Side-chain swaps in an antibody against a regulator of ribonuclease activity B domain

A phenylalanine on one strand of the target sits among several antibody side chains, with glutamates close by on either side. The target is a regulator of ribonuclease activity B domain-containing protein, possibly just one domain of it, and the binder is an antibody Fv. All structures and binding effects here are computed predictions, and none has been measured.

Target sequence: MDLEDTRNLFANLRENTDWDINGPLLWGYFFVHSSAEPLQALADHLQAQGYSFVELFEQEPEEGGAPFHVLHVERVEIHDEASLDRRNQAFAALAAEKGVEDYDGMDVGPAPALQ

Starting design: VH: EVQLVESGGGLVQPGGSLRLSCAASGFTFSDHYMNWVRQAPGKGLEWVGEIKNELNGSTTHYAESVKGRFTISRDDSKNSLYLQMNSLKTEDTAVYYCARTTLIKEKGHMTILFDNPWGQGTTVTVSS VL: DIVMTQTPLSLSVTPGQPASISCKSSQSLFYRFNQILFNWVLQKPGQSPQRLIYEATNRSSGVPDRFSGSGSGTDFTLKISRVEAEDVGVYYCMQLYYPYTFGQGTKLEIK

Backbone model:
Amino acid sequence: MDLEDTRNLFANLRENTDWDINGPLLWGYFFVHSSAEPLQALADHLQAQGYSFVELFEQEPEEGGAPFHVLHVERVEIHDEASLDRRNQAFAALAAEKGVEDYDGMDVGPAPALQ
Amino acid sequence: EVQLVESGGGLVQPGGSLRLSCAASGFTFSDHYMNWVRQAPGKGLEWVGEIKNELNGSTTHYAESVKGRFTISRDDSKNSLYLQMNSLKTEDTAVYYCARTTLIKEKGHMTILFDNPWGQGTTVTVSS
Amino acid sequence: DIVMTQTPLSLSVTPGQPASISCKSSQSLFYRFNQILFNWVLQKPGQSPQRLIYEATNRSSGVPDRFSGSGSGTDFTLKISRVEAEDVGVYYCMQLYYPYTFGQGTKLEIK
């Protein structure tokens, strides 16, 4: 996940949505590990930092490899290309620090109607 | 082959109770959320509720029409989903189906599947 | 609760002719970029329901390509380019914000 990826994401959002791209959006973040326990610990850490837990689920790879777990957390935030790139780098480093195998990127949706 | 088989339907009086079961096979039950959907005679579909798996706290969500009267539970060791129905009303008369929710994450995208197949249904009749 | 409103509620079609079913939601169903919490469900006579379309446009496995879904936000359409006898049944739109809700259904019949 690099700066070009974040630039492409923002270009796609501007082209394909009517959202206020420069304002608050619902940003989601994904972490991947072979077992759930490090992800549960990471979820607790992120919740203490103001992120909301969305889901933690197991998925079997399409080609029949070993199952892996996915942690999805989210927060309403304002990002631009530079701040999102910094967040991606920070979360890759956080995954490594917490013994989580991968930080697997982000998604984004419109800000919730309620504050 | 994925199969969902509902059972436990029958005739019950208003104010009574009934417990439905859904037996699952052909997939890893503990990886999925599970749903109940009902259909009153001659009417459309109405979602009853969903229970998440243990990894997500086994939390439940219900339609407003059944909140406080119905309880969804699961037993992953038996691959079974349950619906405890209390304080039954005539408007609860329906065929009750079970269905699963599957979550799939691909790069930059997550899909929520209200997945096929559904069960064949079990009939609940609430009548005096 | 999100209200799903289907039109028409009943549709009678000559075989080989197109059909179109509309569904409007009381709130936007756009959850994430490229992710829309909207399905089409079909219940054929005497059968359990089955999902036809997920995320507004994607056909479920085994669904013929004469079925197509479109729309985003609050306005959705299911089109059948050439109706066949096997397409008879009741079509429901469905949204996937809690609590999940369905439209009233559209009964498709063959003339």

Binder residues carry H: for the heavy chain or L: for the light chain, and target residues have no prefix. Numbering runs sequentially along each chain rather than following an antibody scheme.

In CDR-H3, H:Lys105 lies against Phe30, Phe57 and Val70, forms a salt bridge with Asp104 and makes a backbone hydrogen bond to Gln59. Does H:K105Y give a better, worse or equivalent binder? A better one, by prediction, and the swap is carried forward. Tyrosine keeps the hydrophobic contacts and backbone bond, and hydrogen-bonds to Asp104. H:Lys107 takes over the salt bridge, while L:Tyr31 gains a hydrogen bond to Glu74. A ring tipped with a hydroxyl probably suits this greasy patch with its acidic rim.

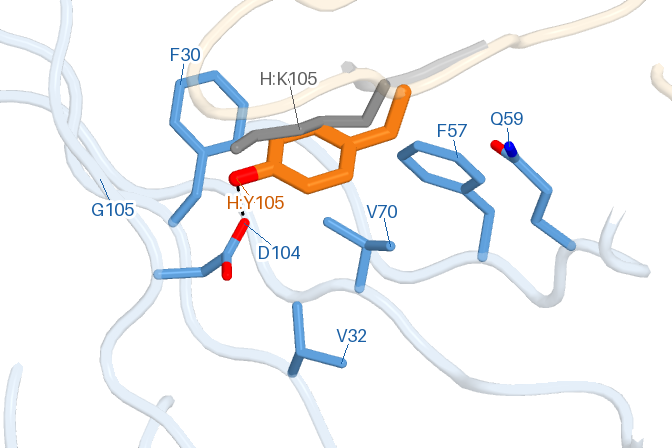
H:K105Y is shown with the old side chain in gray, the new one in orange and target residues, including Phe30, Phe57, Val70 and Asp104, in blue. Dashes in these pictures mark polar contacts in a single prediction; the text counts only contacts that most of the models share.

In CDR-L1, L:Phe33 touches Asn12, Leu13, Asn16, Thr17 and Trp19, and its backbone pairs with that of Val108. Is the L:F33Y candidate a weaker or stronger partner? Apparently neither, as modelled, so phenylalanine stays. Tyrosine keeps these contacts and adds a hydrogen bond to Asn16, which may only repay the cost of taking its hydroxyl out of water.

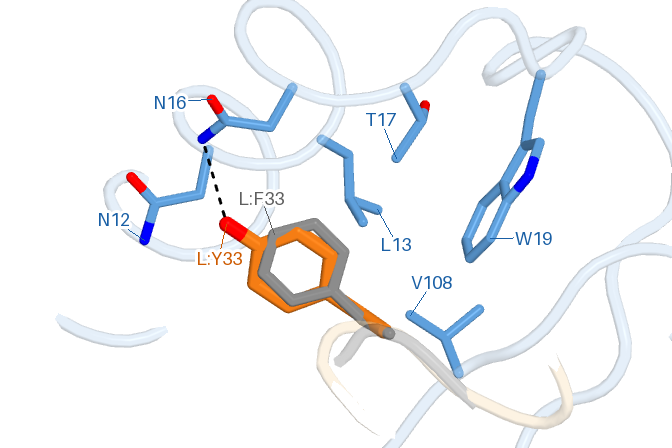
L:F33Y is shown with Leu13, Asn16, Trp19 and Val108.

H:Tyr105 spans the hydrophobic patch and bonds to Asp104. Does H:Y105R damage binding? It does; predicted binding suffers. Arginine still covers the patch and forms a salt bridge with Asp104, but H:Lys107 loses its own bridge, H:Met110 leaves Phe30 and L:Tyr31 loses its bond to Glu74. The ring may support the surrounding contacts better than a flexible, charged chain does.

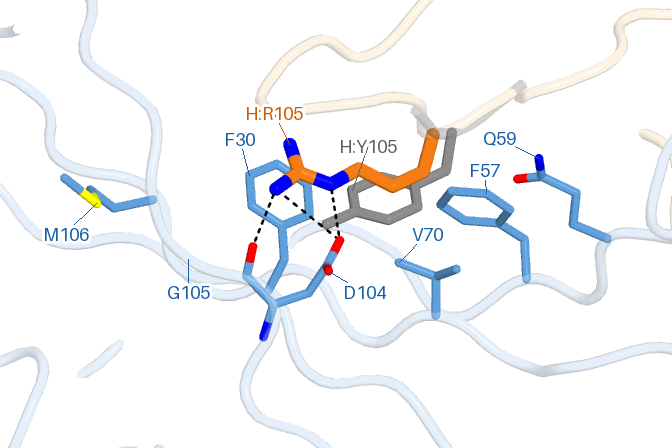
H:Y105R is shown with Phe30, Phe57, Val70 and Asp104.

The same tyrosine meets Phe30, Phe57 and Val70, all nonpolar. Is H:Y105M better, worse or equivalent? Far worse, the prediction says. Methionine reaches those residues but offers Asp104 no hydrogen bond, and the neighbouring contacts lost with arginine disappear again. Hydrophobic contact alone seems insufficient here, and tyrosine stays.

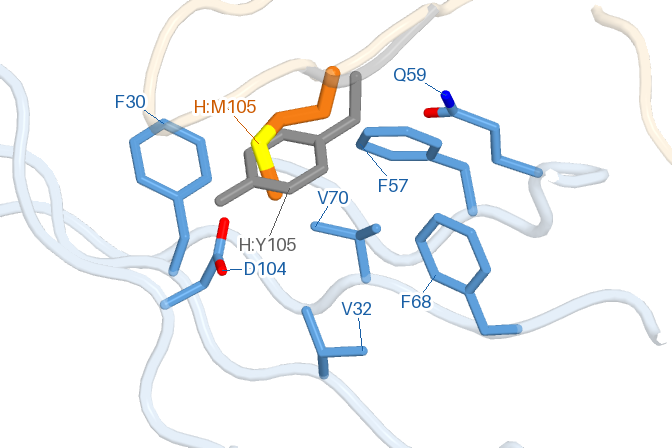
H:Y105M is shown with Phe30, Val32, Phe57, Val70 and Asp104.

Next door, H:Ile104 only grazes Gln59. Does H:I104L make a weaker or stronger partner? Neither, by computation, and isoleucine is retained. Leucine brushes Phe57 and Gln59, and the H:Lys107 salt bridge disappears without evident cost. This position probably touches too little of the target to distinguish such similar side chains.

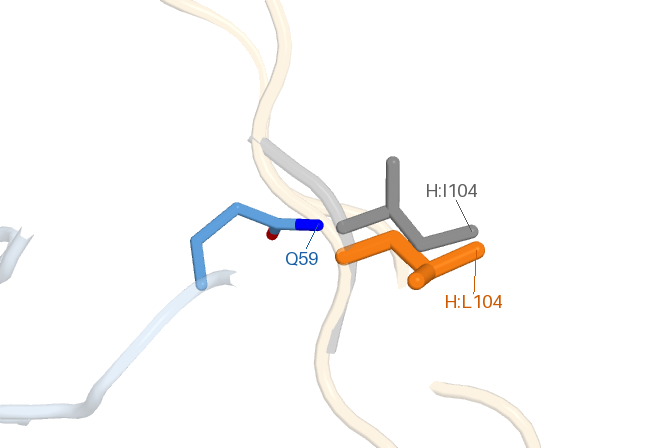
H:I104L is shown beside Gln59.

In CDR-H2, H:Asn56 hydrogen-bonds to the backbone of Leu56. Does H:N56D harm binding? It does; predicted binding suffers badly, and the swap is dropped. The modelled placement is too uncertain for contacts to be read. One possibility is that aspartate, lacking the amide's hydrogen-bond donor, loses the backbone link while bringing a negative charge near Glu55.

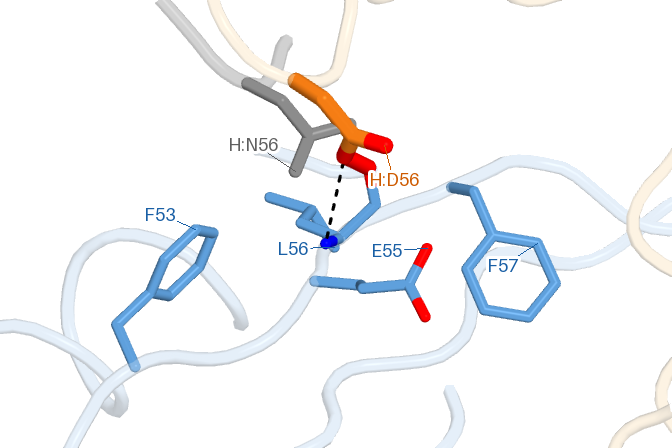
H:N56D is shown with Phe53, Glu55, Leu56 and Phe57.

L:Arg32 forms salt bridges with Glu74 and Asp107, hydrogen-bonds to His72 and the Leu26 backbone, and rests against Val108. Does L:R32S give a better, worse or equivalent binder? A far better one, as predicted, and it becomes the best design so far. Serine makes just a hydrogen bond to Asp107, but nearby L:Asn34 now settles against that aspartate and bonds to it too. A small residue may let the loop fit more closely, outweighing the lost salt bridges.

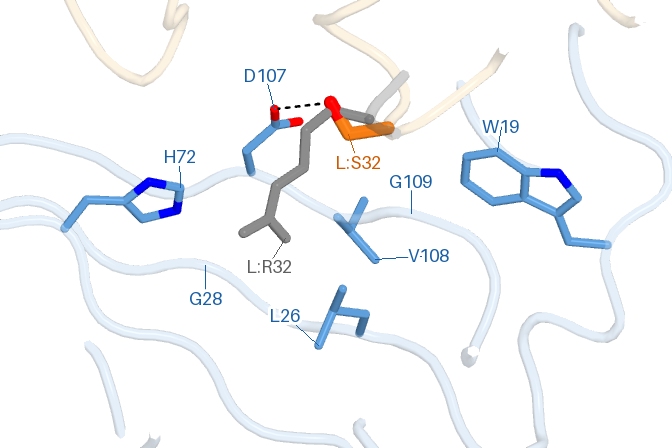
L:R32S is shown with Leu26, His72, Asp107 and Val108.

H:Asn56 still holds the Leu56 backbone. Is the H:N56Y candidate a weaker or stronger partner? Weaker, it appears from the model, so asparagine stays. Tyrosine leans on Phe53 and gives up the backbone bond. Elsewhere, H:Lys52 gains a salt bridge with Glu55 and H:Tyr105 loses contact with Phe57. The backbone bond is probably worth more than the added contacts.

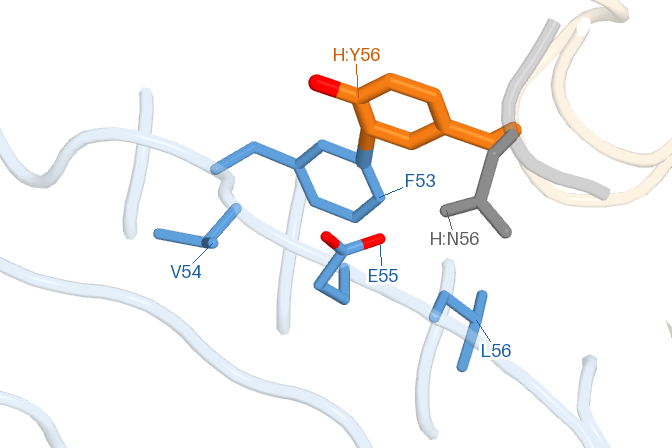
H:N56Y is shown with Phe53, Val54, Glu55 and Leu56.

H:Leu55 touches Leu56, H:Asn56 bonds to its backbone, and L:Phe33 lies along the stretch from Asn12 to Trp19. Do H:L55T, H:N56V and L:F33A together damage binding? They do; computed binding falls sharply, and none is kept. Threonine still touches Leu56, valine trades the backbone bond for contact with Phe53, and alanine retains only the backbone pairing with Val108. Either the lost bond or the lost ring could matter, but this candidate cannot separate the swaps.

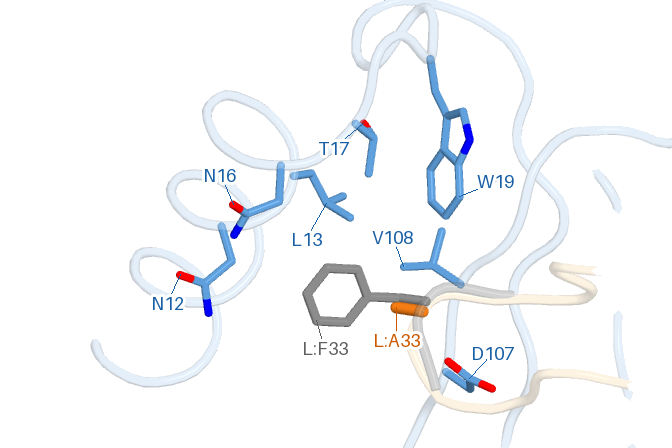
L:F33A is shown with Asn12, Leu13, Trp19 and Val108.

In the best design so far, H:Tyr105 reaches Val32 as well as Phe30, Phe57, Val70 and Asp104. Is H:Y105T better, worse or equivalent? Far worse, by prediction, so tyrosine remains. Threonine keeps the Gln59 backbone bond and much of the patch but reaches neither Val32 nor Asp104, and H:Met110 leaves Phe57. Its hydroxyl apparently sits on too short a side chain to stand in for tyrosine's.

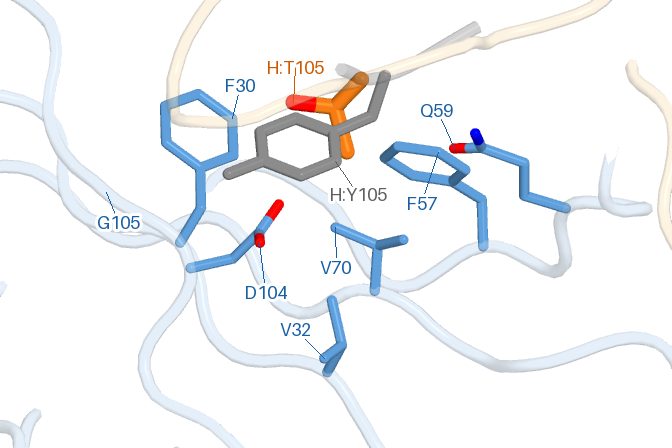
H:Y105T is shown with Phe30, Val32, Phe57 and Asp104.

L:Phe30 makes only glancing contact with Pro110. Does L:F30I make a weaker or stronger partner? Stronger, the model suggests, and the swap is carried forward. Isoleucine sits against Pro110, while L:Asn34 loses its backbone bond to Asp107 and H:Asp31 eases off the like-charged Glu58. A snugger fit of the branched side chain against proline may explain the gain.

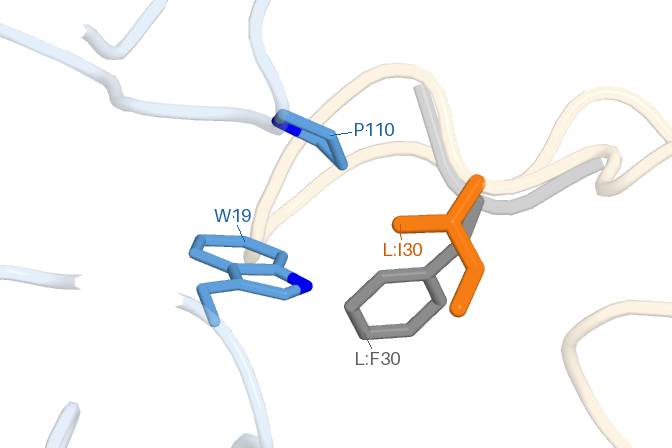
L:F30I is shown with Trp19 and Pro110.

L:Ser32 hydrogen-bonds to Asp107. Does L:S32N impair binding? It does; modelled binding suffers, and serine stays. Asparagine keeps the bond and presses on Asp107 and Val108, but L:Asn34 no longer nestles against Asp107. As with arginine, the larger residue seems to get in its neighbour's way.

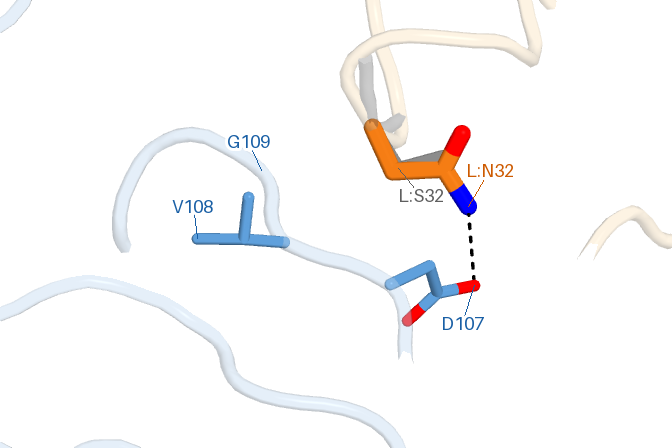
L:S32N is shown with Asp107, Val108 and Gly109.

L:Phe33 still contacts the stretch from Asn12 to Trp19. With L:Ile30 and L:Ser32 now in the loop, is L:F33Y better, worse or equivalent? Equivalent, as computed, so it is not adopted. Tyrosine again bonds to Asn16 but lies less closely against Asn12 and Asn16, and these effects may cancel.

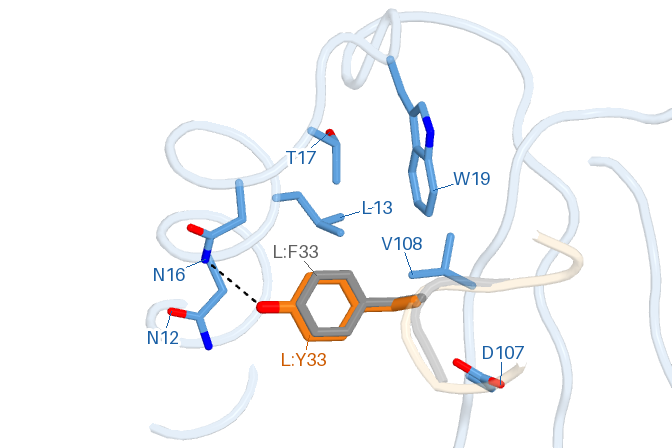
L:F33Y is shown with Asn12, Asn16, Trp19 and Val108.

H:Leu55 rests on Leu56 and Phe57. Is the H:L55W candidate a weaker or stronger partner? Weaker, according to the prediction, and leucine is kept. Tryptophan holds Leu56 and reaches Ala36 but leaves Phe57. Among other shifts, L:Ile30 loses Pro110 and H:Asp31 returns to Glu58. The bulky ring may nudge the whole binder, though the mixed gains and losses point to no single cause.

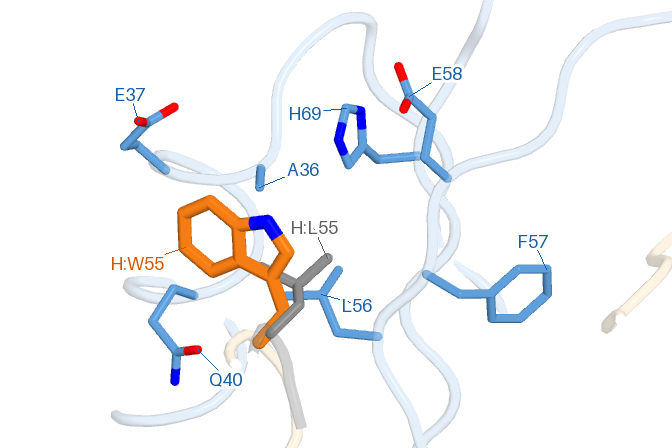
H:L55W is shown with Ala36, Leu56, Phe57 and Glu58.

In CDR-H1, H:Tyr33 hydrogen-bonds to Glu55. H:Asn56 holds the Leu56 backbone, and L:Phe33 covers the stretch from Asn12 to Trp19. Do H:Y33W, H:N56T and L:F33I together damage binding? They don't; predicted binding improves, and all three are kept. Tryptophan and threonine both lie against Glu55, and threonine preserves the bond to Leu56. Isoleucine touches Trp19 and Val108 and keeps the backbone pairing. H:Asn53 also bonds to the Leu56 backbone and H:Lys107 regains its salt bridge, while H:Leu103 leaves Glu55 and H:Tyr105 leaves Phe57. No one swap can be given the credit.

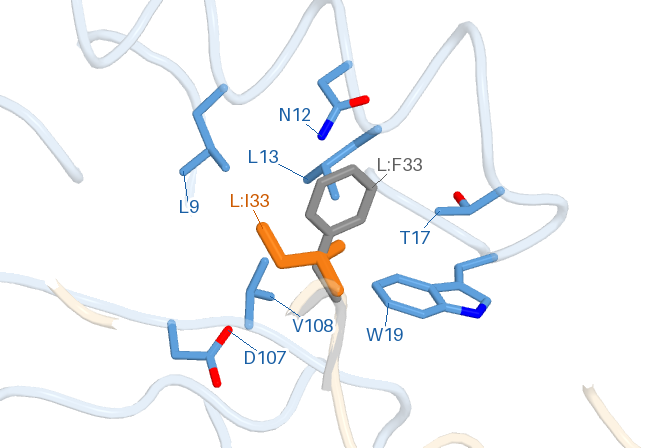
L:F33I is shown with Leu13, Thr17, Trp19 and Val108.

That candidate is the best overall and is predicted to bind far better than the start. It carries H:Y33W, H:N56T, H:K105Y, L:F30I, L:R32S and L:F33I.

Final design: VH: EVQLVESGGGLVQPGGSLRLSCAASGFTFSDHWMNWVRQAPGKGLEWVGEIKNELTGSTTHYAESVKGRFTISRDDSKNSLYLQMNSLKTEDTAVYYCARTTLIYEKGHMTILFDNPWGQGTTVTVSS VL: DIVMTQTPLSLSVTPGQPASISCKSSQSLIYSINQILFNWVLQKPGQSPQRLIYEATNRSSGVPDRFSGSGSGTDFTLKISRVEAEDVGVYYCMQLYYPYTFGQGTKLEIK

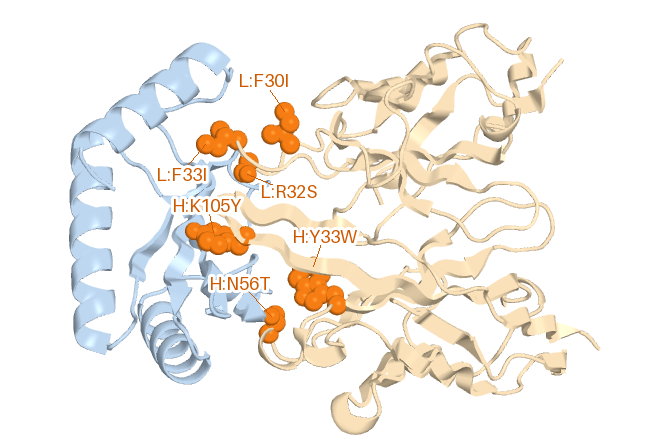
The whole final complex is shown with the target in pale blue, the binder in pale orange and the side chains that differ from the start as orange spheres.

Against this target, the predictions favor tyrosine at H:105, where it covers Phe30 and Val70 and bonds to Asp104, with H:Leu103 and H:Met110 covering Phe57. Lysine and arginine do less well there, and methionine and threonine, whose side chains make no bond to Asp104, fall far short. At H:56 they favor a compact, neutral residue that hydrogen-bonds to the Leu56 backbone, such as asparagine or threonine, over aspartate or tyrosine. Beside it, leucine suits H:55 better than tryptophan.

In the light chain, the predictions favor isoleucine over phenylalanine at L:30 and a small serine at L:32, which shares Asp107 with L:Asn34. Larger residues at L:32 are best avoided, even an arginine that forms salt bridges. L:33 pairs with the Val108 backbone in every variant, and the favored designs give it a sizeable hydrophobic side chain against Trp19, with no benefit from an added hydroxyl. Isoleucine there, tryptophan at H:33 and threonine at H:56 are supported only as a set.